The binder covered a surface of β-strands and adjoining loops on a pyrimidine/purine nucleoside phosphorylase from unclassified Gallionellaceae. It was a helical miniprotein of 83 residues that faced the target with helices 1 and 3.

Target sequence: MSDKFDNVSVGKKANVFFDGKCVSHSVYFPDGSRKTCGVILPGSQLTFNVGAPELMEITAGTCSVKIAGESAFRTYAAGDSFKVAENGSFEIRTAADTVDYVCSFG

Starting binder sequence: SEEVRRRVMRHMETNFRNAERMARENGATGMLRRVREKYRRNMRKVRRESSARKIRKIQEDHVNEIIDEVLDLQELLERRLQQ

Predicted starting complex, target first:
Amino acid sequence: MSDKFDNVSVGKKANVFFDGKCVSHSVYFPDGSRKTCGVILPGSQLTFNVGAPELMEITAGTCSVKIAGESAFRTYAAGDSFKVAENGSFEIRTAADTVDYVCSFG
Amino acid sequence: SEEVRRRVMRHMETNFRNAERMARENGATGMLRRVREKYRRNMRKVRRESSARKIRKIQEDHVNEIIDEVLDLQELLERRLQQ
């Protein structure tokens, strides 16, 4: 519904990955939980290794993602999401537009 | 379904237009021609297809084809910046 988070704290220091191809900021909620809001630049092909389980929600743009253990890349666009298991990984590829996302942990 | 087709066609058009713009802005004439051909072919496939599952597969193939073109262009541009 809303395109905003209400009543949150935002970390001032950016999380920068892959020489700036992926950049996010941490968002802290009153219940103590954390999410990140970020972007992945066009023309990127990146592999992420995760610790805690993650939920990746795509909020803008289009990407193709292969989650470790699955047989193929699948397309995700605004409104789509995917989960990555504890200590898992995924490969993400972007086309000619920026991908916006929200990542939740646990 | 017809709703799935419409949604897929809009999405494919957006991906194509963004790739077309990128190719044009970078003078990538070969890429421009190839993405136009791929878009026309894949849209024709979508228009002819009755299965929602197969329509979504065509969309996925289209996205991957566009990604391949964009990644190839990105690689070329990065090489040109090296000394």

All structures and effects came from computational prediction, and none was confirmed by experiment. Each mutant was built on the best design so far, called the reference, and compared with it. Mutations were always in the binder; residues of the enzyme are labelled "target".

## Mutant 1

Glycine was introduced in place of Asn18, asparagine in place of Ala19 and tyrosine in place of Asn64. Asn18 had rested on target Ala96 and hydrogen-bonded to target Asp97, Ala19 had grazed target Ala96, and Asn64 had hydrogen-bonded to target Ser64 and Arg93.

The predicted effect was strongly negative, and no reliable complex emerged. Losing both asparagines may have removed polar anchors from both helices.

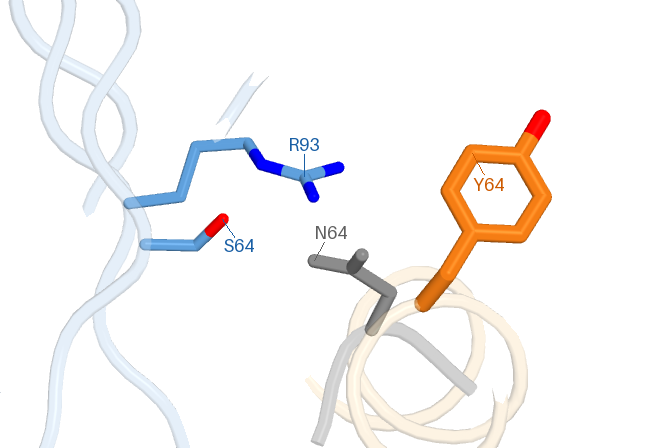
Tyrosine (orange) in place of Asn64 (gray), superposed on the reference near target Ser64 and Arg93 (blue). Here and below, any dashes link polar atoms that lie close in one sampled model; some don't hold up in repeat predictions, and the text doesn't count them.

## Mutant 2

This mutant had glutamine in place of both Asn15 and Met22, and asparagine in place of Glu60. Asn15 had hydrogen-bonded to target Thr62, Met22 had lain against target Ala96, and Glu60 had contacted target Arg74 and the backbone of target Thr75.

It was far inferior by the score. Gln15 and Asn60 still formed hydrogen bonds, to target Thr62 and Thr75 respectively, but Gln22 only brushed target Ala96. Reduced nonpolar packing was one possible cause.

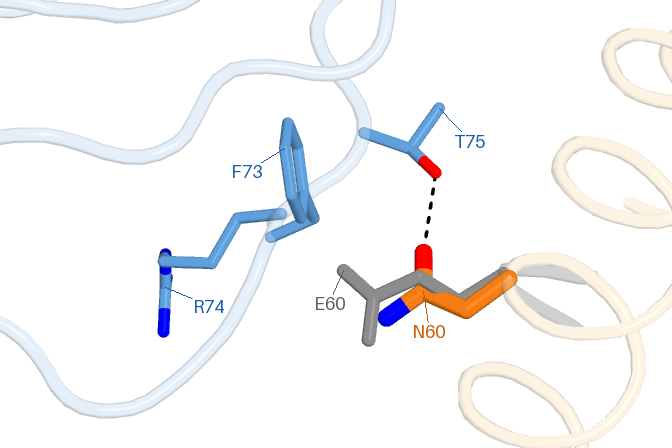
Asparagine in place of Glu60, with target Phe73, Arg74 and Thr75.

## Mutant 3

Asparagine stood in place of Ile67, which had packed against target Ser64, Arg93, Thr94 and Ala95. Serine in place of Glu78 accompanied it, at the site of a salt bridge to target Lys21.

The pair was predicted to bind much worse, with no dependable docking. A polar amide probably suited the central packing site poorly, although the missing charge could also have mattered.

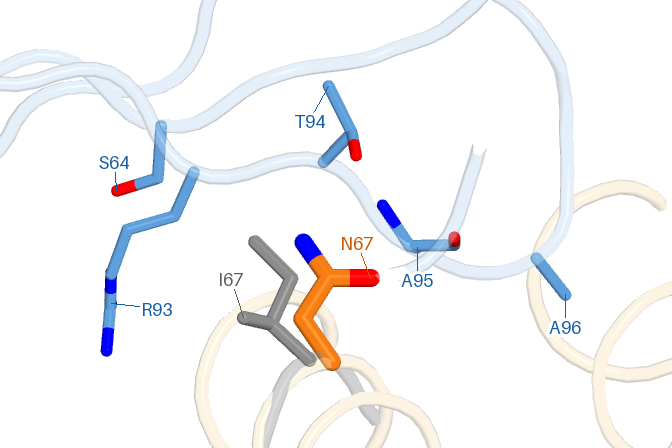
Asparagine in place of Ile67, superposed on the reference near target Ser64 and Arg93 to Ala96.

## Mutant 4

The mutations were phenylalanine in place of Asn18, glycine in place of Val63 and valine in place of Ile67. Val63 had packed against target Thr62 and Thr75, one turn from the central Ile67, while Asn18 had bonded to target Asp97.

The combination was computed to be highly unfavorable, and its placement was uncertain. Shortening adjacent side chains plausibly hollowed out the face of helix 3, and glycine also tends to destabilize helices.

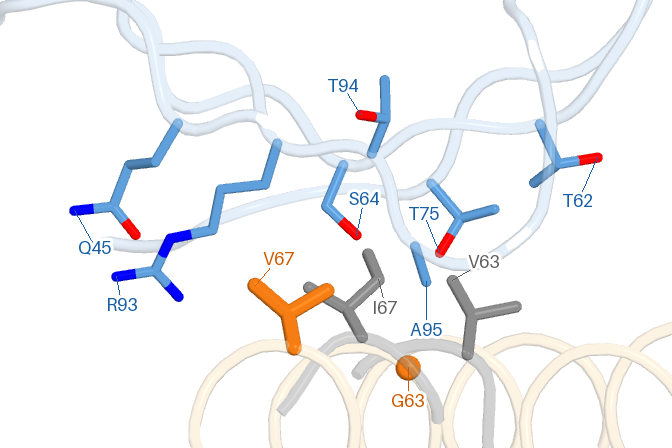
Valine in place of Ile67 and glycine in place of Val63, with target Thr62, Thr75, Arg93 and Ala95.

## Mutant 5

Tyrosine in place of Asn18, the partner of target Asp97, was paired with aspartate in place of Ile67, beside target Arg93 and Ala95.

These mutations were predicted to be severely deleterious and gave no credible complex. Despite the nearby arginine, burying a carboxylate was likely to be costly.

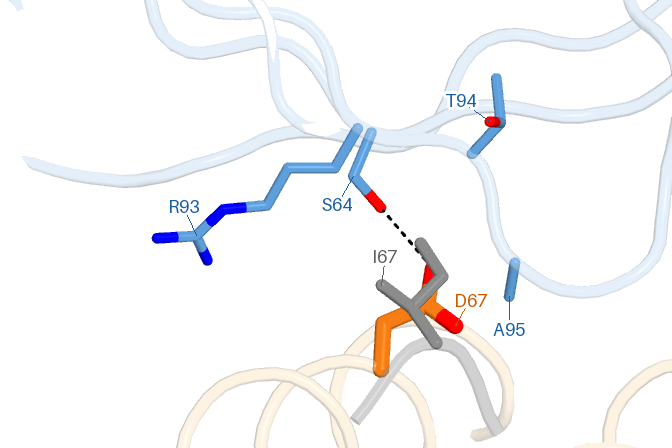
Aspartate in place of Ile67, with target Ser64, Arg93, Thr94 and Ala95.

## Mutant 6

Helix 3 received arginine in place of Gln59, methionine in place of Ile66 and phenylalanine in place of Leu71. Gln59 had lacked a stable partner, Ile66 had grazed target Ala95, and Leu71 had covered target Gly43, Ser44 and Gln45.

The predicted effect was positive, and all three mutations entered the reference. Arg59 packed against target Thr75, Met66 remained marginal, and Phe71 covered the same stretch as leucine, perhaps more fully with its flat ring. Elsewhere, Arg7 gained a hydrogen bond to the backbone of target Ala78 and a salt bridge to target Asp80. His11 moved from target Thr62 to Ala77, and Glu60 lost its packing on target Arg74. No single mutation could be credited.

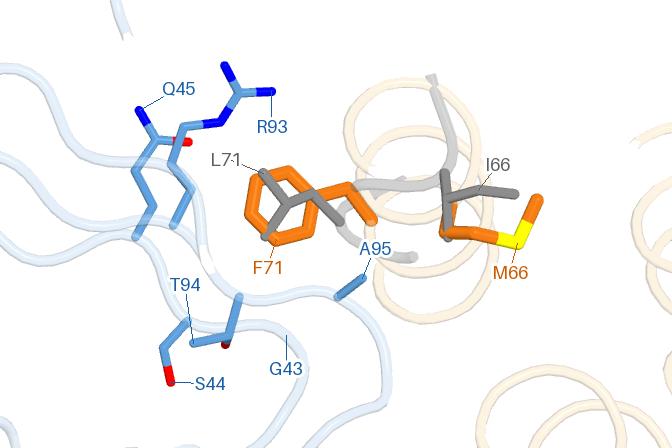
Phenylalanine in place of Leu71 and methionine in place of Ile66, with target Gly43 to Gln45 and Ala95.

## Mutant 7

Tyrosine was placed in place of Val63 and of Phe71, with tryptophan in place of Met66. Val63 and Met66 had made only light contacts, both near target Ala95, whereas Phe71 had lain across target Gly43 to Gln45.

Predicted binding was much worse, and the binding mode was unresolved. The larger aromatics may have crowded helix 3 off the strands.

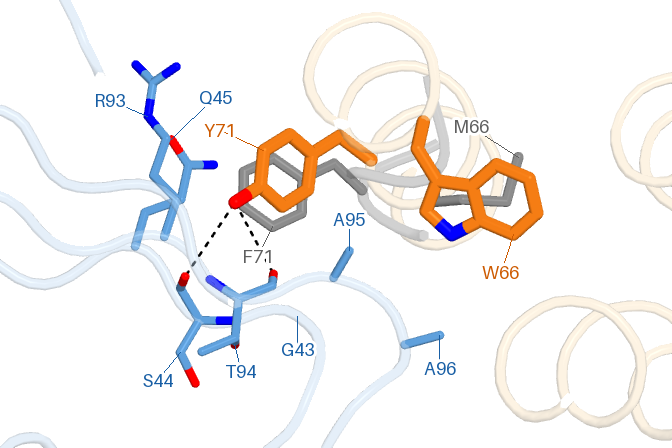
Tyrosine in place of Phe71 and tryptophan in place of Met66, with target Gly43 to Gln45 and Ala95.

## Mutant 8

This design carried methionine in place of Arg7, which had engaged target Ala78 and Asp80, and threonine in place of Ile67, which had packed against target Arg93 and Ala95.

By the score it was markedly inferior. Met7 found no lasting partner, and Thr67 only skimmed target Arg93 to Ala95, suggesting that a polar anchor and central packing had weakened together.

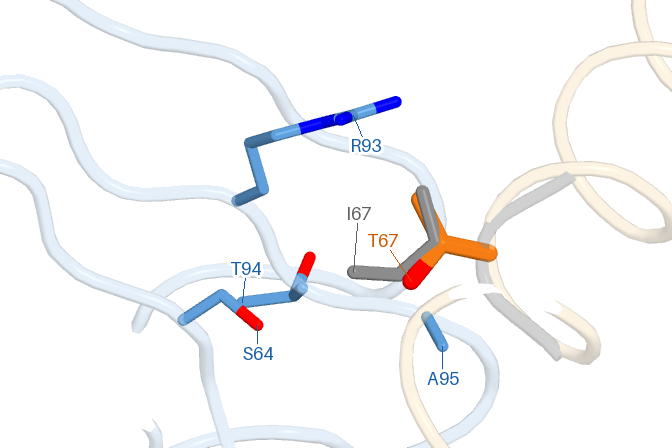
Threonine in place of Ile67, with target Ser64, Arg93, Thr94 and Ala95.

## Mutant 9

Tyrosine in place of Asn18 was combined with methionine in place of Ile67 and valine in place of Phe71. The original residues had met target Ala96 and Asp97, Arg93 and Ala95, and Gly43 to Gln45, respectively.

The computed effect was very unfavorable, with no trustworthy pose. Both helix 3 sites stayed nonpolar, so shape may have mattered, as may the loss of the Asn18 amide.

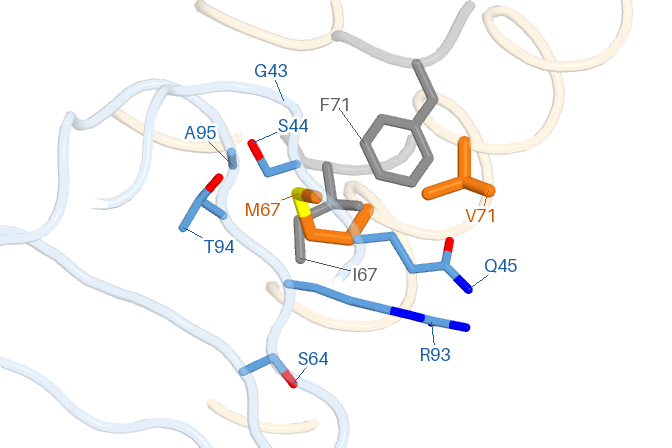
Methionine in place of Ile67 and valine in place of Phe71, with target Gly43 to Gln45, Arg93 and Ala95.

## Mutant 10

Alanine appeared in place of both Val63 and Ile67, and aspartate in place of Asn64. Ile67 had packed against target Arg93 and Ala95, while Val63 had lightly met target Thr62, Thr75 and Ala95, and Asn64 target Ser64.

A large negative effect was predicted, and the binder could not be placed reliably. The alanines were probably too small to fill the interface.

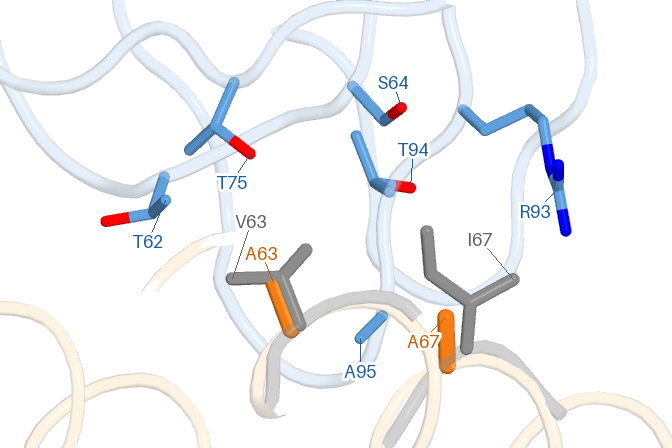
Alanine in place of Ile67 and Val63, superposed on the reference near target Thr62, Thr75, Arg93 and Ala95.

## Mutant 11

Valine in place of Met22 came with alanine in place of both Ile67 and Asp68. Met22 had contacted target Ala96 and Ile67 target Arg93 and Ala95; Asp68 had no persistent partner in this reference.

The set was predicted to be strongly deleterious and yielded no convincing complex. Trimming two packing residues seemed a likelier cause than removing the aspartate.

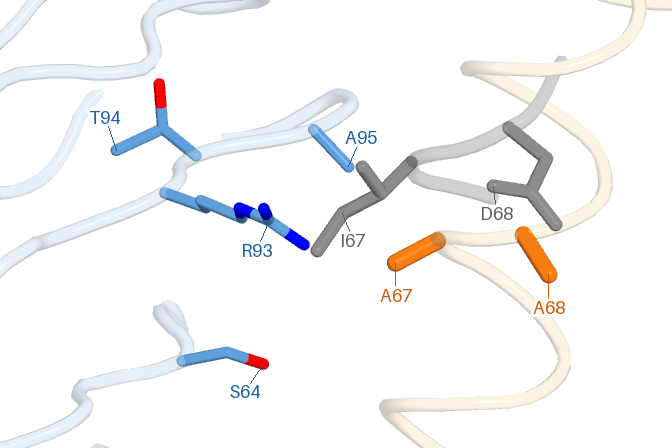
Alanine in place of Ile67 and Asp68, with target Ser64 and Arg93 to Ala95.

## Mutant 12

The binder was given methionine in place of Arg7, glutamate in place of Ala19 and valine in place of Glu60. Arg7 had bonded to target Ala78 and Asp80, Ala19 had grazed target Ala96, and Glu60 had skirted target Phe73 to Thr75.

It was predicted to bind far worse, without a well-defined pose. Methionine could not supply the polar bonds of arginine, and Glu19 may have been repelled by target Asp97.

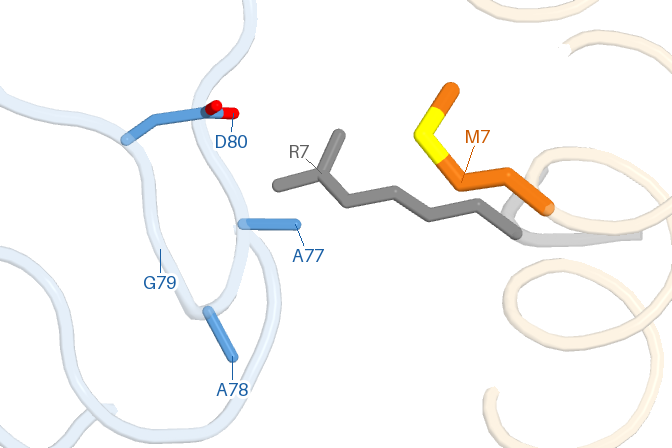
Methionine in place of Arg7, with target Ala77 to Asp80.

## Mutant 13

Leucine was used in place of Ala19, at the edge of target Ala96, and threonine in place of Val70, which had packed against target Ala95 and Ala96.

The result was much inferior by the score. Leu19 now pressed on target Ala96, Thr70 retained only target Ala95, and Asn15 lost its packing against target Asp97. Leucine may have displaced the helices, or the threonine hydroxyl may have suited the alanine methyl groups poorly.

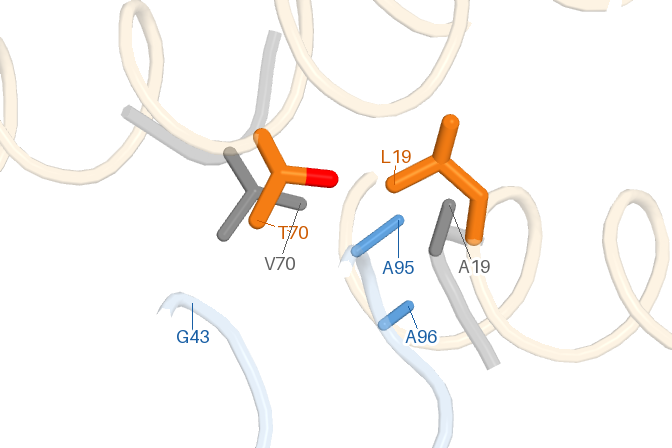
Threonine in place of Val70 and leucine in place of Ala19, with target Gly43, Ala95 and Ala96.

## Mutant 14

This mutant contained alanine in place of Glu60, tyrosine in place of Val70 and serine in place of Gln74. Glu60 had lain loosely by target Phe73 to Thr75, Val70 had covered target Ala95 and Ala96, and Gln74 had hydrogen-bonded to the backbone of target Gly43.

The mutations were computed to be very unfavorable, leaving the docking in doubt. Tyrosine was perhaps too bulky for the alanine pair, and serine too short to reach the backbone.

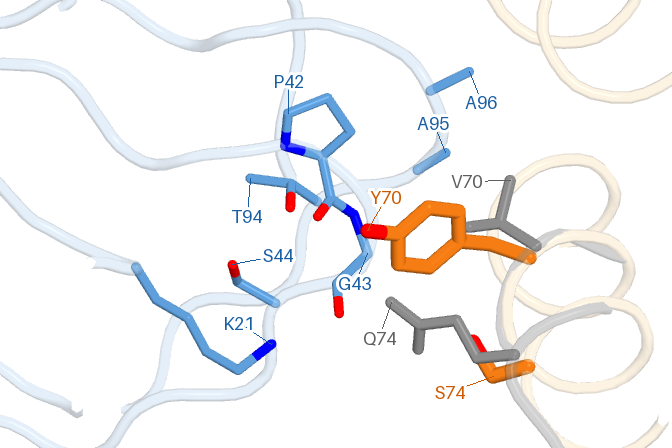
Tyrosine in place of Val70 and serine in place of Gln74, superposed on the reference near target Gly43, Ala95 and Ala96.

## Mutant 15

Valine in place of Glu60 and serine in place of Asn64 altered light contacts with target Phe73 to Thr75 and Ser64, respectively. Methionine in place of Phe71 altered the residue covering target Gly43 to Gln45.

The predicted effect was sharply negative, and no reliable arrangement was found. A flexible methionine may have covered less than the ring, but the earlier contacts did not clearly explain so large a loss.

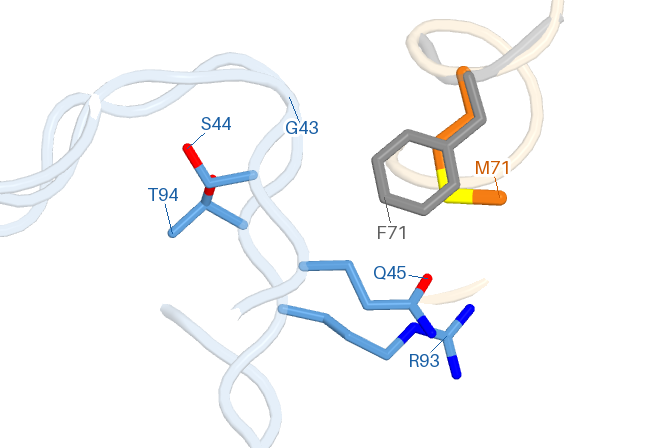
Methionine in place of Phe71, superposed on the reference near target Gly43, Ser44 and Gln45.

## Mutant 16

Leucine was put in place of Arg7, serine in place of Asn18 and glutamate in place of Val70. Arg7 had bonded to target Ala78 and Asp80, Asn18 to target Asp97, and Val70 had rested on target Ala95 and Ala96.

Binding was predicted to be much worse, with no credible pose. Polar anchors were probably lost while a charge was brought onto a nonpolar patch.

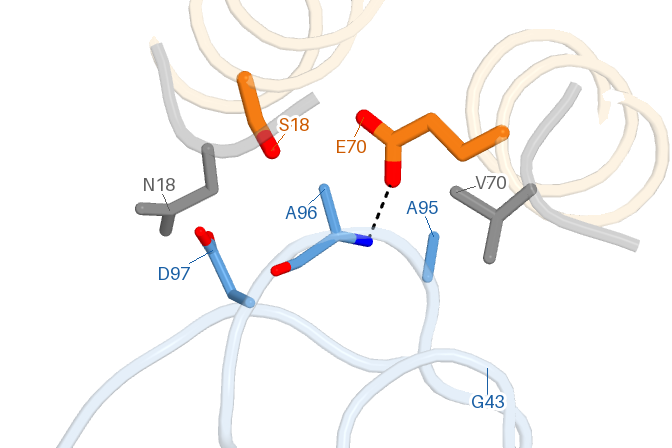
Glutamate in place of Val70 and serine in place of Asn18, with target Ala95, Ala96 and Asp97.

## Mutant 17

Helix 1 received lysine in place of Arg7, the partner of target Ala78 and Asp80, and aspartate in place of His11, which had packed against target Ala77.

The pair was predicted to be beneficial and became the reference. Lys7 kept the backbone hydrogen bond to target Ala78 without the salt bridge, and Asp11 only brushed target Thr62 and Ala77. Glu60 now packed against target Thr75 and bonded to its backbone, while Arg59 lost its contact there. A small repositioning may have helped, although neither mutation was tested alone.

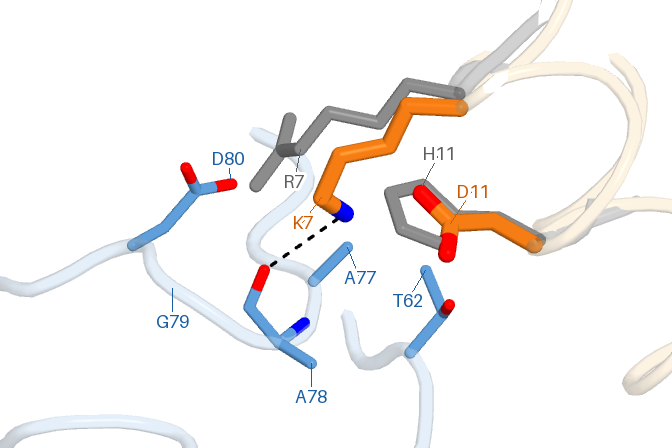
Lysine in place of Arg7 and aspartate in place of His11, with target Thr62, Ala77, Ala78 and Asp80.

## Final design and preferences of the target

Mutant 17 was the best design overall, carrying Lys7, Asp11, Arg59, Met66 and Phe71. It was far superior to the starting binder by the score, and its interface was predicted with confidence.

Final binder sequence: SEEVRRKVMRDMETNFRNAERMARENGATGMLRRVREKYRRNMRKVRRESSARKIRKIREDHVNEMIDEVFDLQELLERRLQQ

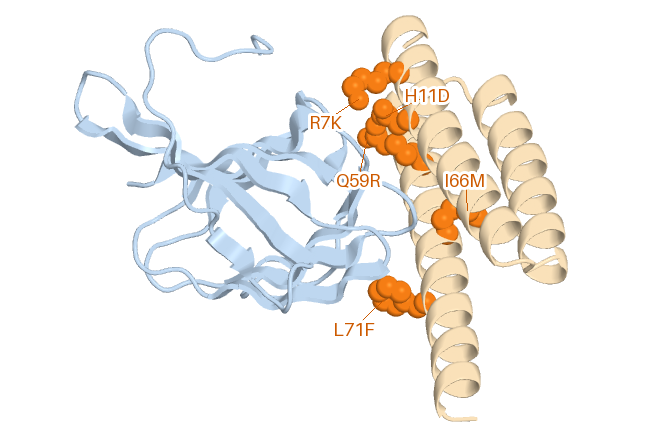
The final complex, with the target in pale blue, the binder in pale orange and side chains that differ from the start as orange spheres.

Because mutations always came in groups, preferences at individual positions remained inferences. The predictions favored a closely fitted nonpolar ridge on helix 3: Val63 against target Thr62 and Thr75, Ile67 against target Arg93 and Ala95, Val70 against target Ala95 and Ala96, and Phe71 over target Gly43 to Gln45. Met22 extended this packing from helix 1 onto target Ala96.

Around the ridge, they favored hydrogen-bonding side chains: Asn15 and Asn18 for target Asp97, Glu60 for target Thr75, Gln74 for the backbone of target Gly43, and a long basic residue at position 7 for the backbone of target Ala78. The salt bridge to target Asp80 appeared dispensable.

The predictions disfavored every mutant that replaced Asn18, Glu60, Val63, Ile67 or Val70, or that made position 7 nonpolar. They argued against shrinking the ridge, adding polarity or charge to it, and placing large aromatics at positions 18, 63 or 70.